# Design review: an antibody Fv against a Nitrospira PC4 domain protein

Target sequence: MAPQDKKPKPVTTLRCSGIKASIWKNEGMNGPFYNVTVTRSYKGQDGVWKNSESFGLADLEALLVVAQQAKLWVTERSER

Starting Fv: VH: QVQLQESGPGLVKPSETLSLTCTVSGFSLSDYYLHWVRQAPGKGLEWLGVIFELVRTHYNTPFTSRLTISVDTSKNQFSLKLSSVTAADTAVYYCARSDPNLDVHWGQGTLVTVSS VL: EIVLTQSPDFQSVTPKEKVTITCRASQSILLSLHWYQQKPDQSPKLLIKHASYLESGIPSRFSGSGSGTDFTLTINSLEAEDAATYYCQQHYTSRITFGQGTKLEIK

The predicted pose of the binder on its target:
């Protein structure tokens, strides 16, 4: 019996400015597949790094960059 | 501290195989795109090929029949072999890595001269 | 194959002046463009990532702009040490390509 689960980790992380895309590998009935989560990282007033799911105008170019690179990463590992 | 260092013979005879090794430190070879790029004297940068996930390769079209890129994880190395060389293959050869964050690190380059 | 065409091939410039170098891609590459500086006998040095993001340690006189097919590197007040050859490089695919280079010399 495993009394506690290990926290899953992304297989890779992509960053541009404060924008982070995390790539997760999952096992499904038809084999492995990848999902991508995107967050904005910022340092709170308490000095602790936090994540947000909202993006201002200044974040959108960086969001495009990480999304394109995540697409490339997944595409190239799905080809064959 | 990411480092890449090219090594190999500086002189190769025509028709032989050019063989270079890039020794790395500070990162795992399996996590990155590992490139070879060359520059003929006085000319621009020419991409040769990439290896990633240790075994997946893409080669620049003119080199598909002559170029092999491979990885040896036990030695922290990736290598280039270019067969049937001519004087046109004289160049400075660079190894480089790129990653999903698109950070790029270059080796120092090594000159290879193809001459009789 | 994604072809990058730089302009000009060569430019002789006076210190303190503004310099612009362009890179045109044969197809849209979105923001997937890097700019490098290369001095004689040295490896290329990354200046600008993703069209507009300045690499750590690069002076703020360097900037990049553009998206899609048309990109610009700007040096806002040229210093003597900026004499070098400049390359654009696309990373839209893992089959990367480089522009032919732009050589800057100081008058």
């Amino acid at each position: 019996m495993a009394p506690q689960d290990k926290k899953p980790k992304p297989v890779t992380t992509l960053r541009c400015s404060g924008i982070k895309a995390s790539i997760w590998k999952n096992e499904g009935m038809n084999g492995p597949f990848y999902n991508v989560t995107v967050t904005r990282s910022y340092k709170g007033q308490d000095g602790v790094w936090k994540n947000s799911e909202s993006f201002g105008l200044a974040d959108l170019e960086a969001l495009l960059v990480v999304a394109q690179q995540a697409k490339l990463w997944v595409t190239e590992r799905s080809e064959r | 501290q990411v480092q890449l260092q090219e090594s190999g013979p500086g002189l190769v005879k025509p028709s032989e195989t050019l063989s270079l090794t890039c020794t790395v430190s500070g990162f795992s070879l399996s996590d990155y795109y590992l490139h070879w790029v060359r520059q003929a004297p006085g000319k621009g940068l020419e991409w040769l090929g990439v290896i990633f996930e240790l075994v997946r390769t893409h080669y620049n079209t003119p080199f598909t029949s002559r170029l092999t890129i491979s990885v040896d994880t036990s030695k922290n190395q990736f290598s280039l072999k270019l067969s049937s060389v001519t004087a046109a293959d004289t160049a400075v050869y660079y190894c480089a890595r790129s990653d999903p964050n698109l950070d790029v690190h270059w080796g120092q380059g090594t000159l290879v001269t193809v001459s009789s | 194959e994604i072809v990058l065409t730089q302009s000009p091939d060569f430019q002789s410039v006076t210190p303190k002046e503004k310099v612009t170098i362009t890179c045109r891609a044969s197809q849209s590459i979105l923001l997937s463009l890097h700019w490098y500086q290369q001095k004689p006998d040295q490896s290329p040095k990354l200046l600008i990532k993703h069209a507009s993001y300045l690499e750590s340690g690069i002076p703020s006189r360097f900037s990049g702009s553009g998206s899609g097919t048309d990109f610009t590197l700007t040096i806002n007040s040229l210093e003597a040490e900026d004499a070098a050859t400049y390359y654009c490089q696309q990373h839209y695919t893992s089959r990367i390509t480089f522009g032919q280079g732009t050589k800057l010399e100081i008058k």

The target is a transcriptional coactivator p15 (PC4) C-terminal domain-containing protein from Nitrospira, possibly a single domain of it. All structures here are computed, so every effect on binding is a prediction rather than a measurement. Numbering is sequential along each chain. Antibody residues are labelled heavy or light, and unlabelled residues belong to the target.

The site combines a helical face running from E61 to R77 with the strand from T12 to C16 and the loop residue S17. In the starting model, the light chain covers E61, A62, L64, V65 and Q68 and reaches C16. Heavy CDR-H3 spans strand and helix, meeting T13, L14, R15, Q69 and W73. Heavy CDR-H1 and CDR-H2 gather around the charged pair E76 and R77. Each mutant is compared with the parent sequence, meaning the best design so far.

## 1. Light I29V

Light I29V, in CDR-L1, leaves predicted affinity about the same. The isoleucine has no consistent contact with the target, and the valine only grazes Q68. Elsewhere, heavy R56 settles against R77. A small hydrophobic trim at the margin of the interface seems to matter little, and the parent sequence is kept.

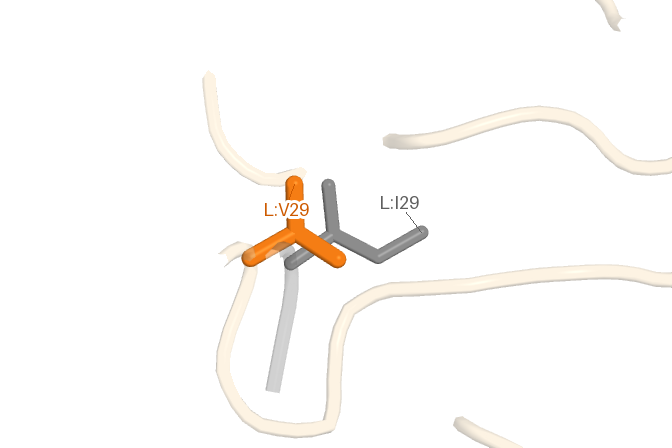
Light I29V, with the old side chain gray and the new one orange; target residues, blue in the close-ups, are too distant to be drawn here. Each close-up shows one of several predicted models, with close polar atoms joined by dashes; the text goes by what most predictions agree on, which may be fewer bonds.

## 2. Heavy R56K

With heavy R56K in CDR-H2, the modelled interface neither improves nor deteriorates. Arginine hydrogen-bonds to the backbone of E79 but lies near the similarly charged R80, whereas lysine has only faint contact with E76 and R77. The hydrogen bond therefore looks dispensable, at least while the positive charge remains. Arginine stays.

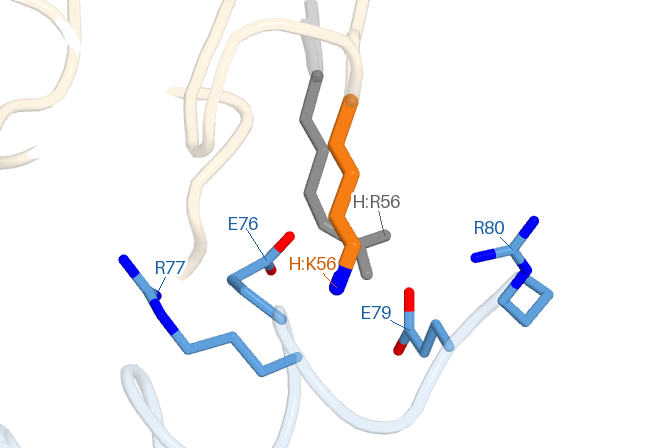
Heavy R56K with target residues E76, R77, E79 and R80.

## 3. Light L31R

Light L31R, in CDR-L1, is expected to reduce affinity greatly. Leucine rests against E61, L64 and V65, while the arginine mutant cannot be placed reliably on the target. Although E61 offers an opposite charge, L64 and V65 form a hydrophobic patch that probably accommodates a long, charged side chain poorly. The mutation is dropped.

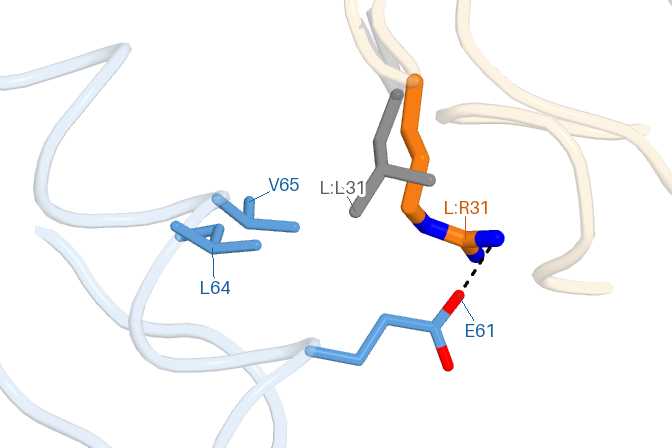
Light L31R with target residues E61, L64 and V65.

## 4. Heavy R56E

Heavy R56E makes predicted affinity fall sharply. The parent arginine reaches the E79 backbone, but the glutamate mutant yields no trustworthy arrangement from which to read new contacts. Since lysine is tolerated, losing the positive charge is a plausible cause, perhaps compounded by repulsion from E76 and E79 despite the nearby R77 and R80. The parent sequence stands.

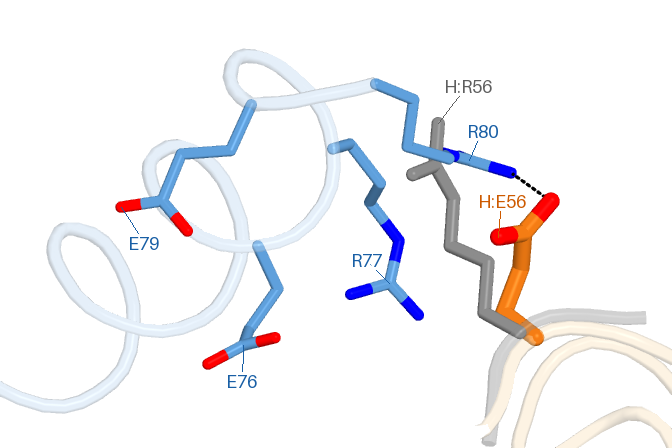
Heavy R56E beside target residues E76, R77, E79 and R80.

## 5. Heavy R56Y

With heavy R56Y, the modelled interface deteriorates severely. The binding geometry becomes uncertain, so it is unclear what replaces the arginine's contact with E79. Tyrosine is neutral, which means repulsion cannot explain both losses at this position. Taken together, the variants suggest a preference for a flexible, positively charged side chain, and arginine is retained.

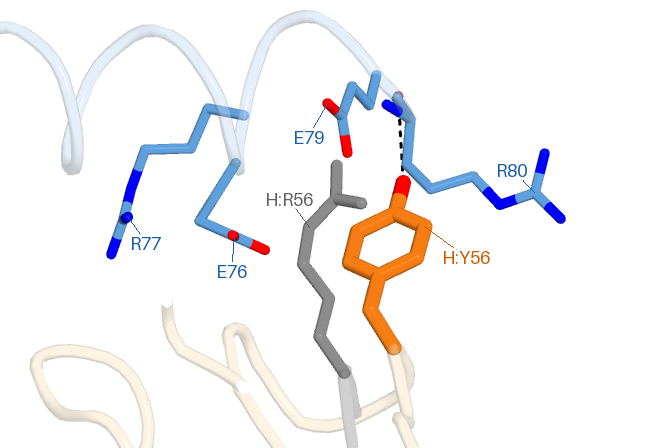
Heavy R56Y near target residues E76, R77, E79 and R80.

## 6. Heavy H58F

Heavy H58F, in CDR-H2, is expected to enhance affinity. Histidine merely brushes E76, whereas phenylalanine lies against both E76 and E79. Glutamate has a nonpolar stem beneath its charged tip, and a larger, more hydrophobic ring may cover such stems better.

Elsewhere, light Y53 gains a hydrogen bond to E61 and light S94 fits closely against E76, so the benefit may not be entirely local. This mutant becomes the parent sequence.

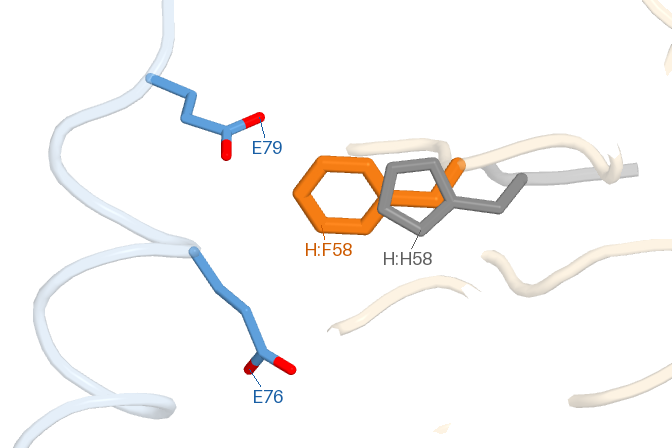
Heavy H58F with target residues E76 and E79.

## 7. Light L30Q

Light L30Q, in CDR-L1, brings a large fall in predicted affinity. In the current parent the leucine only skims Q68, yet with glutamine the complex has no dependable model. That faint contact does not explain so large a loss. The leucine may help shape the loop in a way a polar side chain cannot, and it is kept.

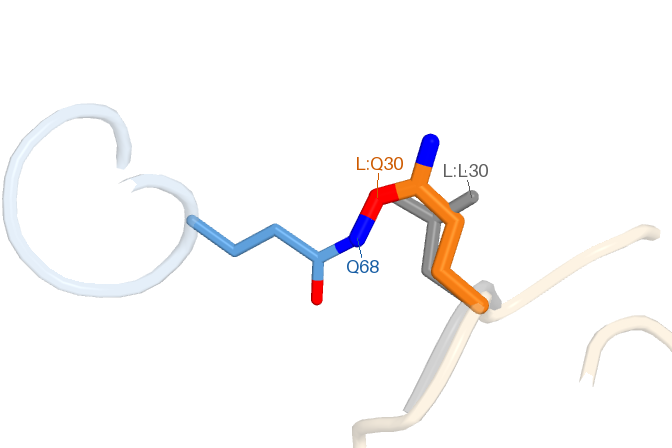
Light L30Q beside target residue Q68.

## 8. Heavy Y33W

Heavy Y33W, in CDR-H1, is expected to reduce affinity by a wide margin. Tyrosine hydrogen-bonds to E76 and R77 and also leans on E76, while the tryptophan mutant's placement is too uncertain to interpret. Tryptophan remains aromatic but lacks the hydroxyl and needs more room, and either difference could disrupt the fit. The parent sequence is unchanged.

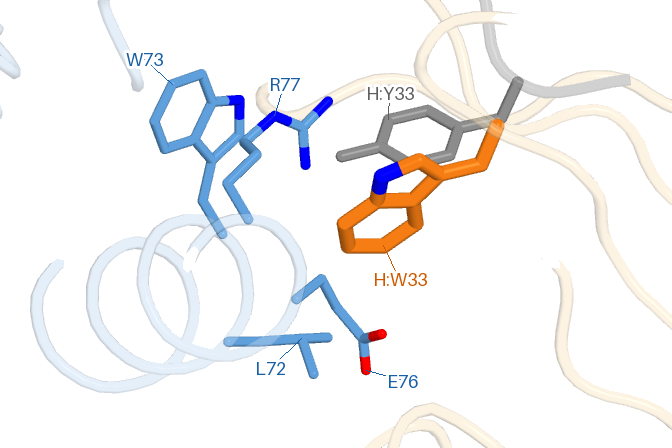
Heavy Y33W with target residues L72, W73, E76 and R77.

## 9. Light L30S

With light L30S, predicted affinity falls steeply. The leucine's marginal contact with Q68 again offers little explanation, and the mutant gives no reliable binding geometry. A small polar residue fares as poorly as the longer glutamine, which suggests that hydrophobic bulk matters here, possibly as support for CDR-L1. Leucine remains.

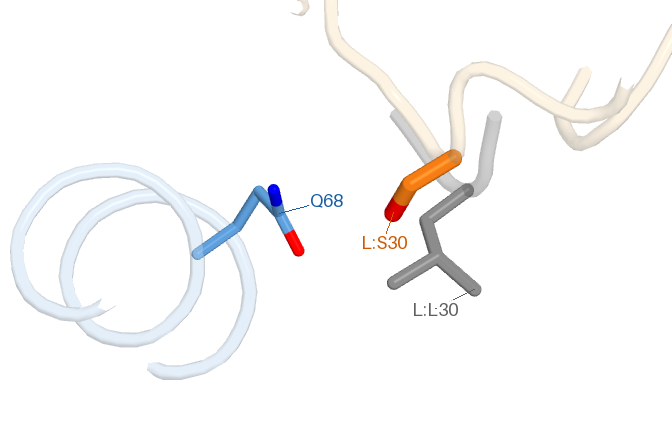
Light L30S with target residue Q68.

## 10. Light H50N

Light H50N, in CDR-L2, has no clear effect on predicted affinity. Histidine sits against V65 and Q69, and the smaller asparagine keeps only V65. Meanwhile, heavy N101 regains a hydrogen bond to the T13 backbone that was present in the starting model. The Q69 contact may be minor, or its loss may be offset. The mutation is not carried forward.

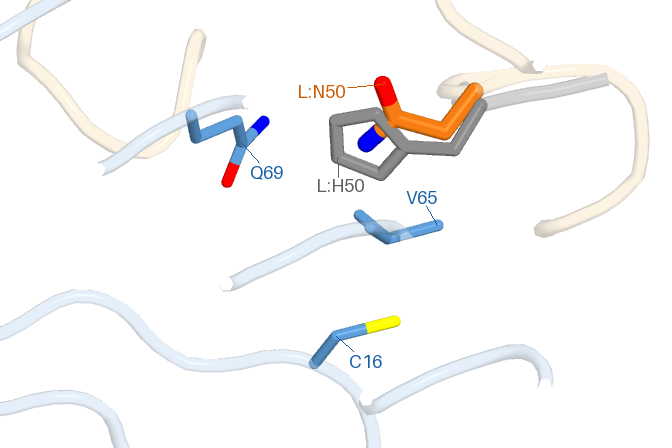
Light H50N with target residues C16, V65 and Q69.

## 11. Light H91R

With light H91R in CDR-L3, predicted affinity rises. Histidine hardly reaches L72, whereas arginine lies along it and forms a salt bridge with E76. The nonpolar part of the arginine side chain may supply useful coverage of L72, although this mutant alone cannot separate packing from charge.

The surroundings shift too. The light L31 backbone and light S32 gain hydrogen bonds to Q68, as heavy N101 does to the T13 backbone. Light Y53 loses its packing against A62, and light Y92 its packing against Q68. The parent sequence now carries heavy H58F + light H91R.

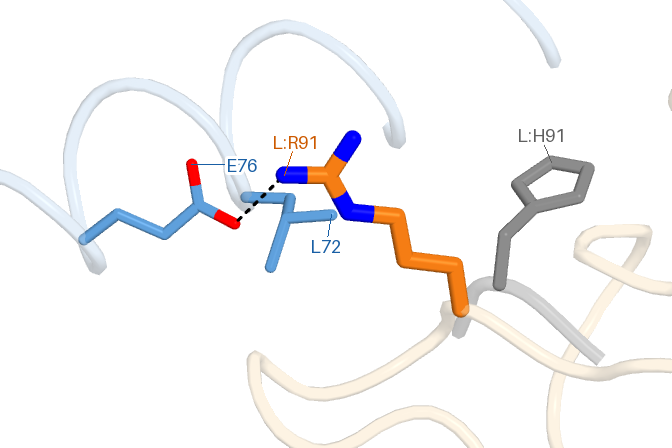
Light H91R with target residues L72 and E76.

## 12. Light Y53G

Light Y53G, in CDR-L2, causes the modelled interface to deteriorate. Tyrosine links strand and helix, resting on C16 while hydrogen-bonding to E61 and the A62 backbone. Glycine makes no lasting contact, and light S52 also loses its hydrogen bond to E61. Heavy P100 gains contact with L14, apparently too little to make up for the missing side chain. Tyrosine is kept.

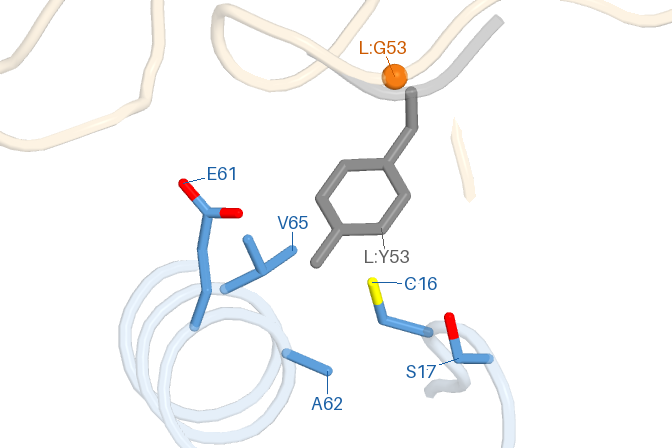
Light Y53G with target residues C16, S17, E61, A62 and V65.

## 13. Light Y92E

Light Y92E, in CDR-L3, is expected to leave affinity roughly where it is. Tyrosine has only glancing contact with K71 and L72. Glutamate hydrogen-bonds to Q68 instead of pairing with K71, while light S32 gives up its own bond to Q68. In effect Q68 trades partners, which may explain the lack of net change. The parent sequence stands.

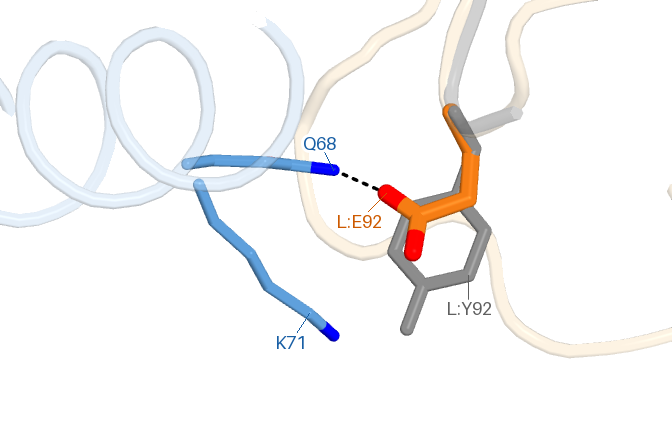
Light Y92E with target residues Q68 and K71.

## 14. Light Y92F

With light Y92F, predicted affinity holds steady. Where tyrosine brushes K71 and L72, phenylalanine brushes only L72. Considered alongside the glutamate mutant, this suggests that neither the hydroxyl nor the ring is essential at this position. The mutation is not adopted.

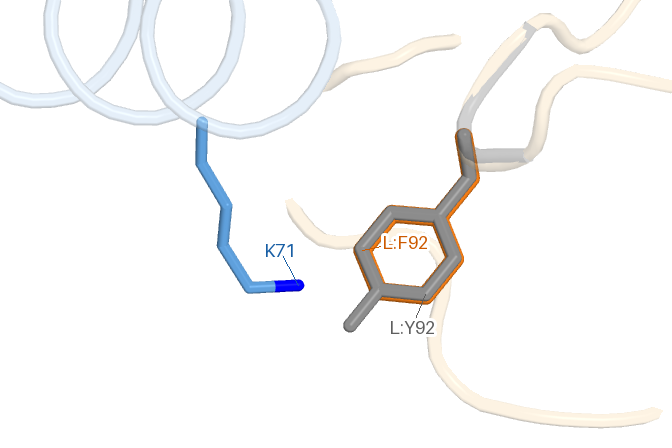
Light Y92F beside target residue K71.

## 15. Light S32A

Light S32A, in CDR-L1, leaves the modelled interface about as favorable as before. Serine hydrogen-bonds to Q68, and alanine, lacking the hydroxyl, only just reaches it. Heavy P100 also comes to rest against L14. The serine's bond seems to be either of little value or easily compensated, and the parent sequence is retained.

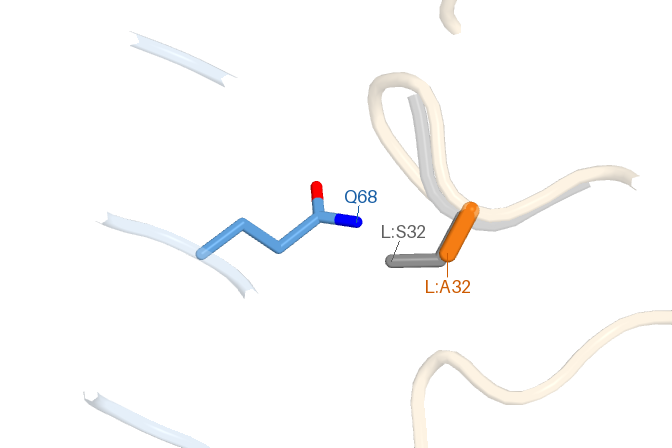
Light S32A with target residue Q68.

## 16. Light S52K

Light S52K, in CDR-L2, produces no appreciable change in predicted affinity. The serine's hydrogen bond to E61 gives way to a lysine that lies against E61 and forms a salt bridge with it. Light Y92 gains contact with Q68, but light L30 loses its packing there, and the hydrogen bonds from the light L31 backbone and light S32 to Q68 disappear. These changes may cancel, or the salt bridge may scarcely repay the cost of taking its charges out of water. Serine stays.

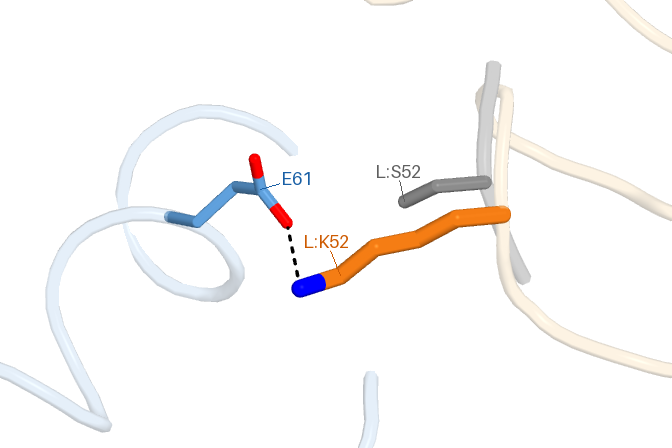
Light S52K with target residue E61.

## 17. Light R91L

With light R91L, predicted affinity is essentially unchanged. Leucine keeps the arginine's close contact with L72 but cannot form its salt bridge to E76. The earlier gain over histidine therefore probably owes more to covering L72, which both side chains do, than to charge pairing. Arginine remains in the parent sequence.

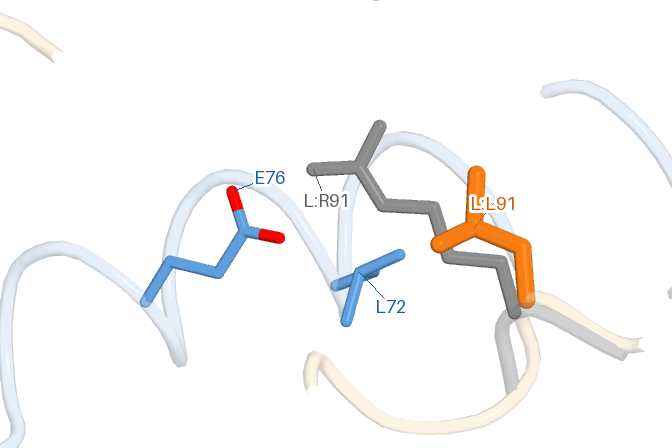
Light R91L with target residues L72 and E76.

## 18. Light I29L

Light I29L is expected neither to enhance nor to reduce affinity. Isoleucine grazes Q68 in the current parent. With leucine, the backbone at this position hydrogen-bonds to Q68, while light S32 loses its bond to the same residue. As with valine, exchanging one aliphatic side chain for another appears to matter little, and the mutation is not kept.

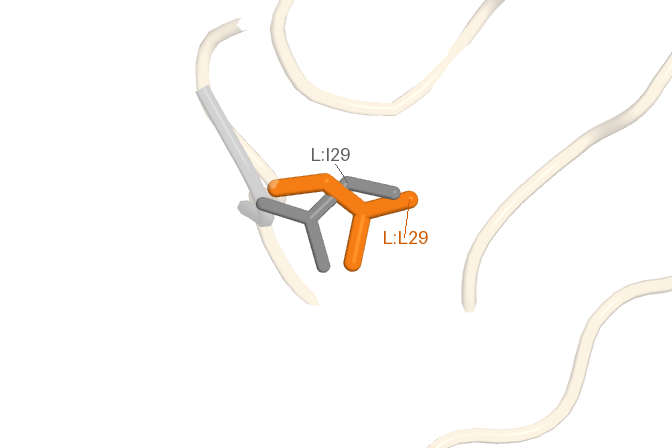
Light I29L, with no target residue near enough to be drawn.

## The final design and what the target wants

The best design overall carries heavy H58F + light H91R. Its predicted affinity is far above that of the starting Fv, although confidence in the modelled interface is only moderate.

Final Fv: VH: QVQLQESGPGLVKPSETLSLTCTVSGFSLSDYYLHWVRQAPGKGLEWLGVIFELVRTFYNTPFTSRLTISVDTSKNQFSLKLSSVTAADTAVYYCARSDPNLDVHWGQGTLVTVSS VL: EIVLTQSPDFQSVTPKEKVTITCRASQSILLSLHWYQQKPDQSPKLLIKHASYLESGIPSRFSGSGSGTDFTLTINSLEAEDAATYYCQQRYTSRITFGQGTKLEIK

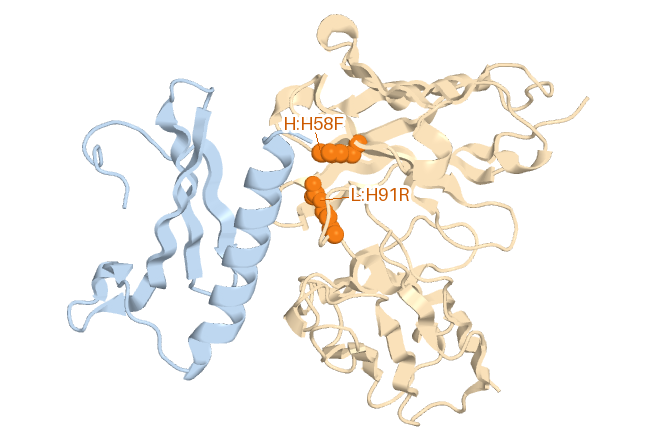
The whole final complex, with the target pale blue, the antibody pale orange and the side chains of heavy H58F + light H91R as orange spheres.

Around E76 and R77, the predictions favor tyrosine at heavy 33, where it hydrogen-bonds to both residues, phenylalanine at heavy 58 against E76, and a flexible, positive side chain at heavy 56. Light 91 is best served by a side chain that covers L72, with arginine and leucine about equal.

Toward the other end of the helical face, they favor leucine at light 31 over L64 and V65, leucine at light 30 beside Q68, and tyrosine at light 53 spanning C16, E61 and A62. Heavy F52 and heavy E53 also engage R77, heavy P100 meets Q69 and W73, and heavy N101 hydrogen-bonds to the strand backbone, but no mutant tests their importance.

Light positions 29, 32, 50, 52 and 92 tolerate the substitutions tried, and neither rearranged hydrogen bonds to Q68 nor a salt bridge to E61 raises predicted affinity. The models argue against polar residues at light 30, arginine at light 31, glycine at light 53, tryptophan at heavy 33, and glutamate or tyrosine at heavy 56. Overall, they favor close side-chain packing along the helix, with the tyrosines at heavy 33 and light 53 left in place.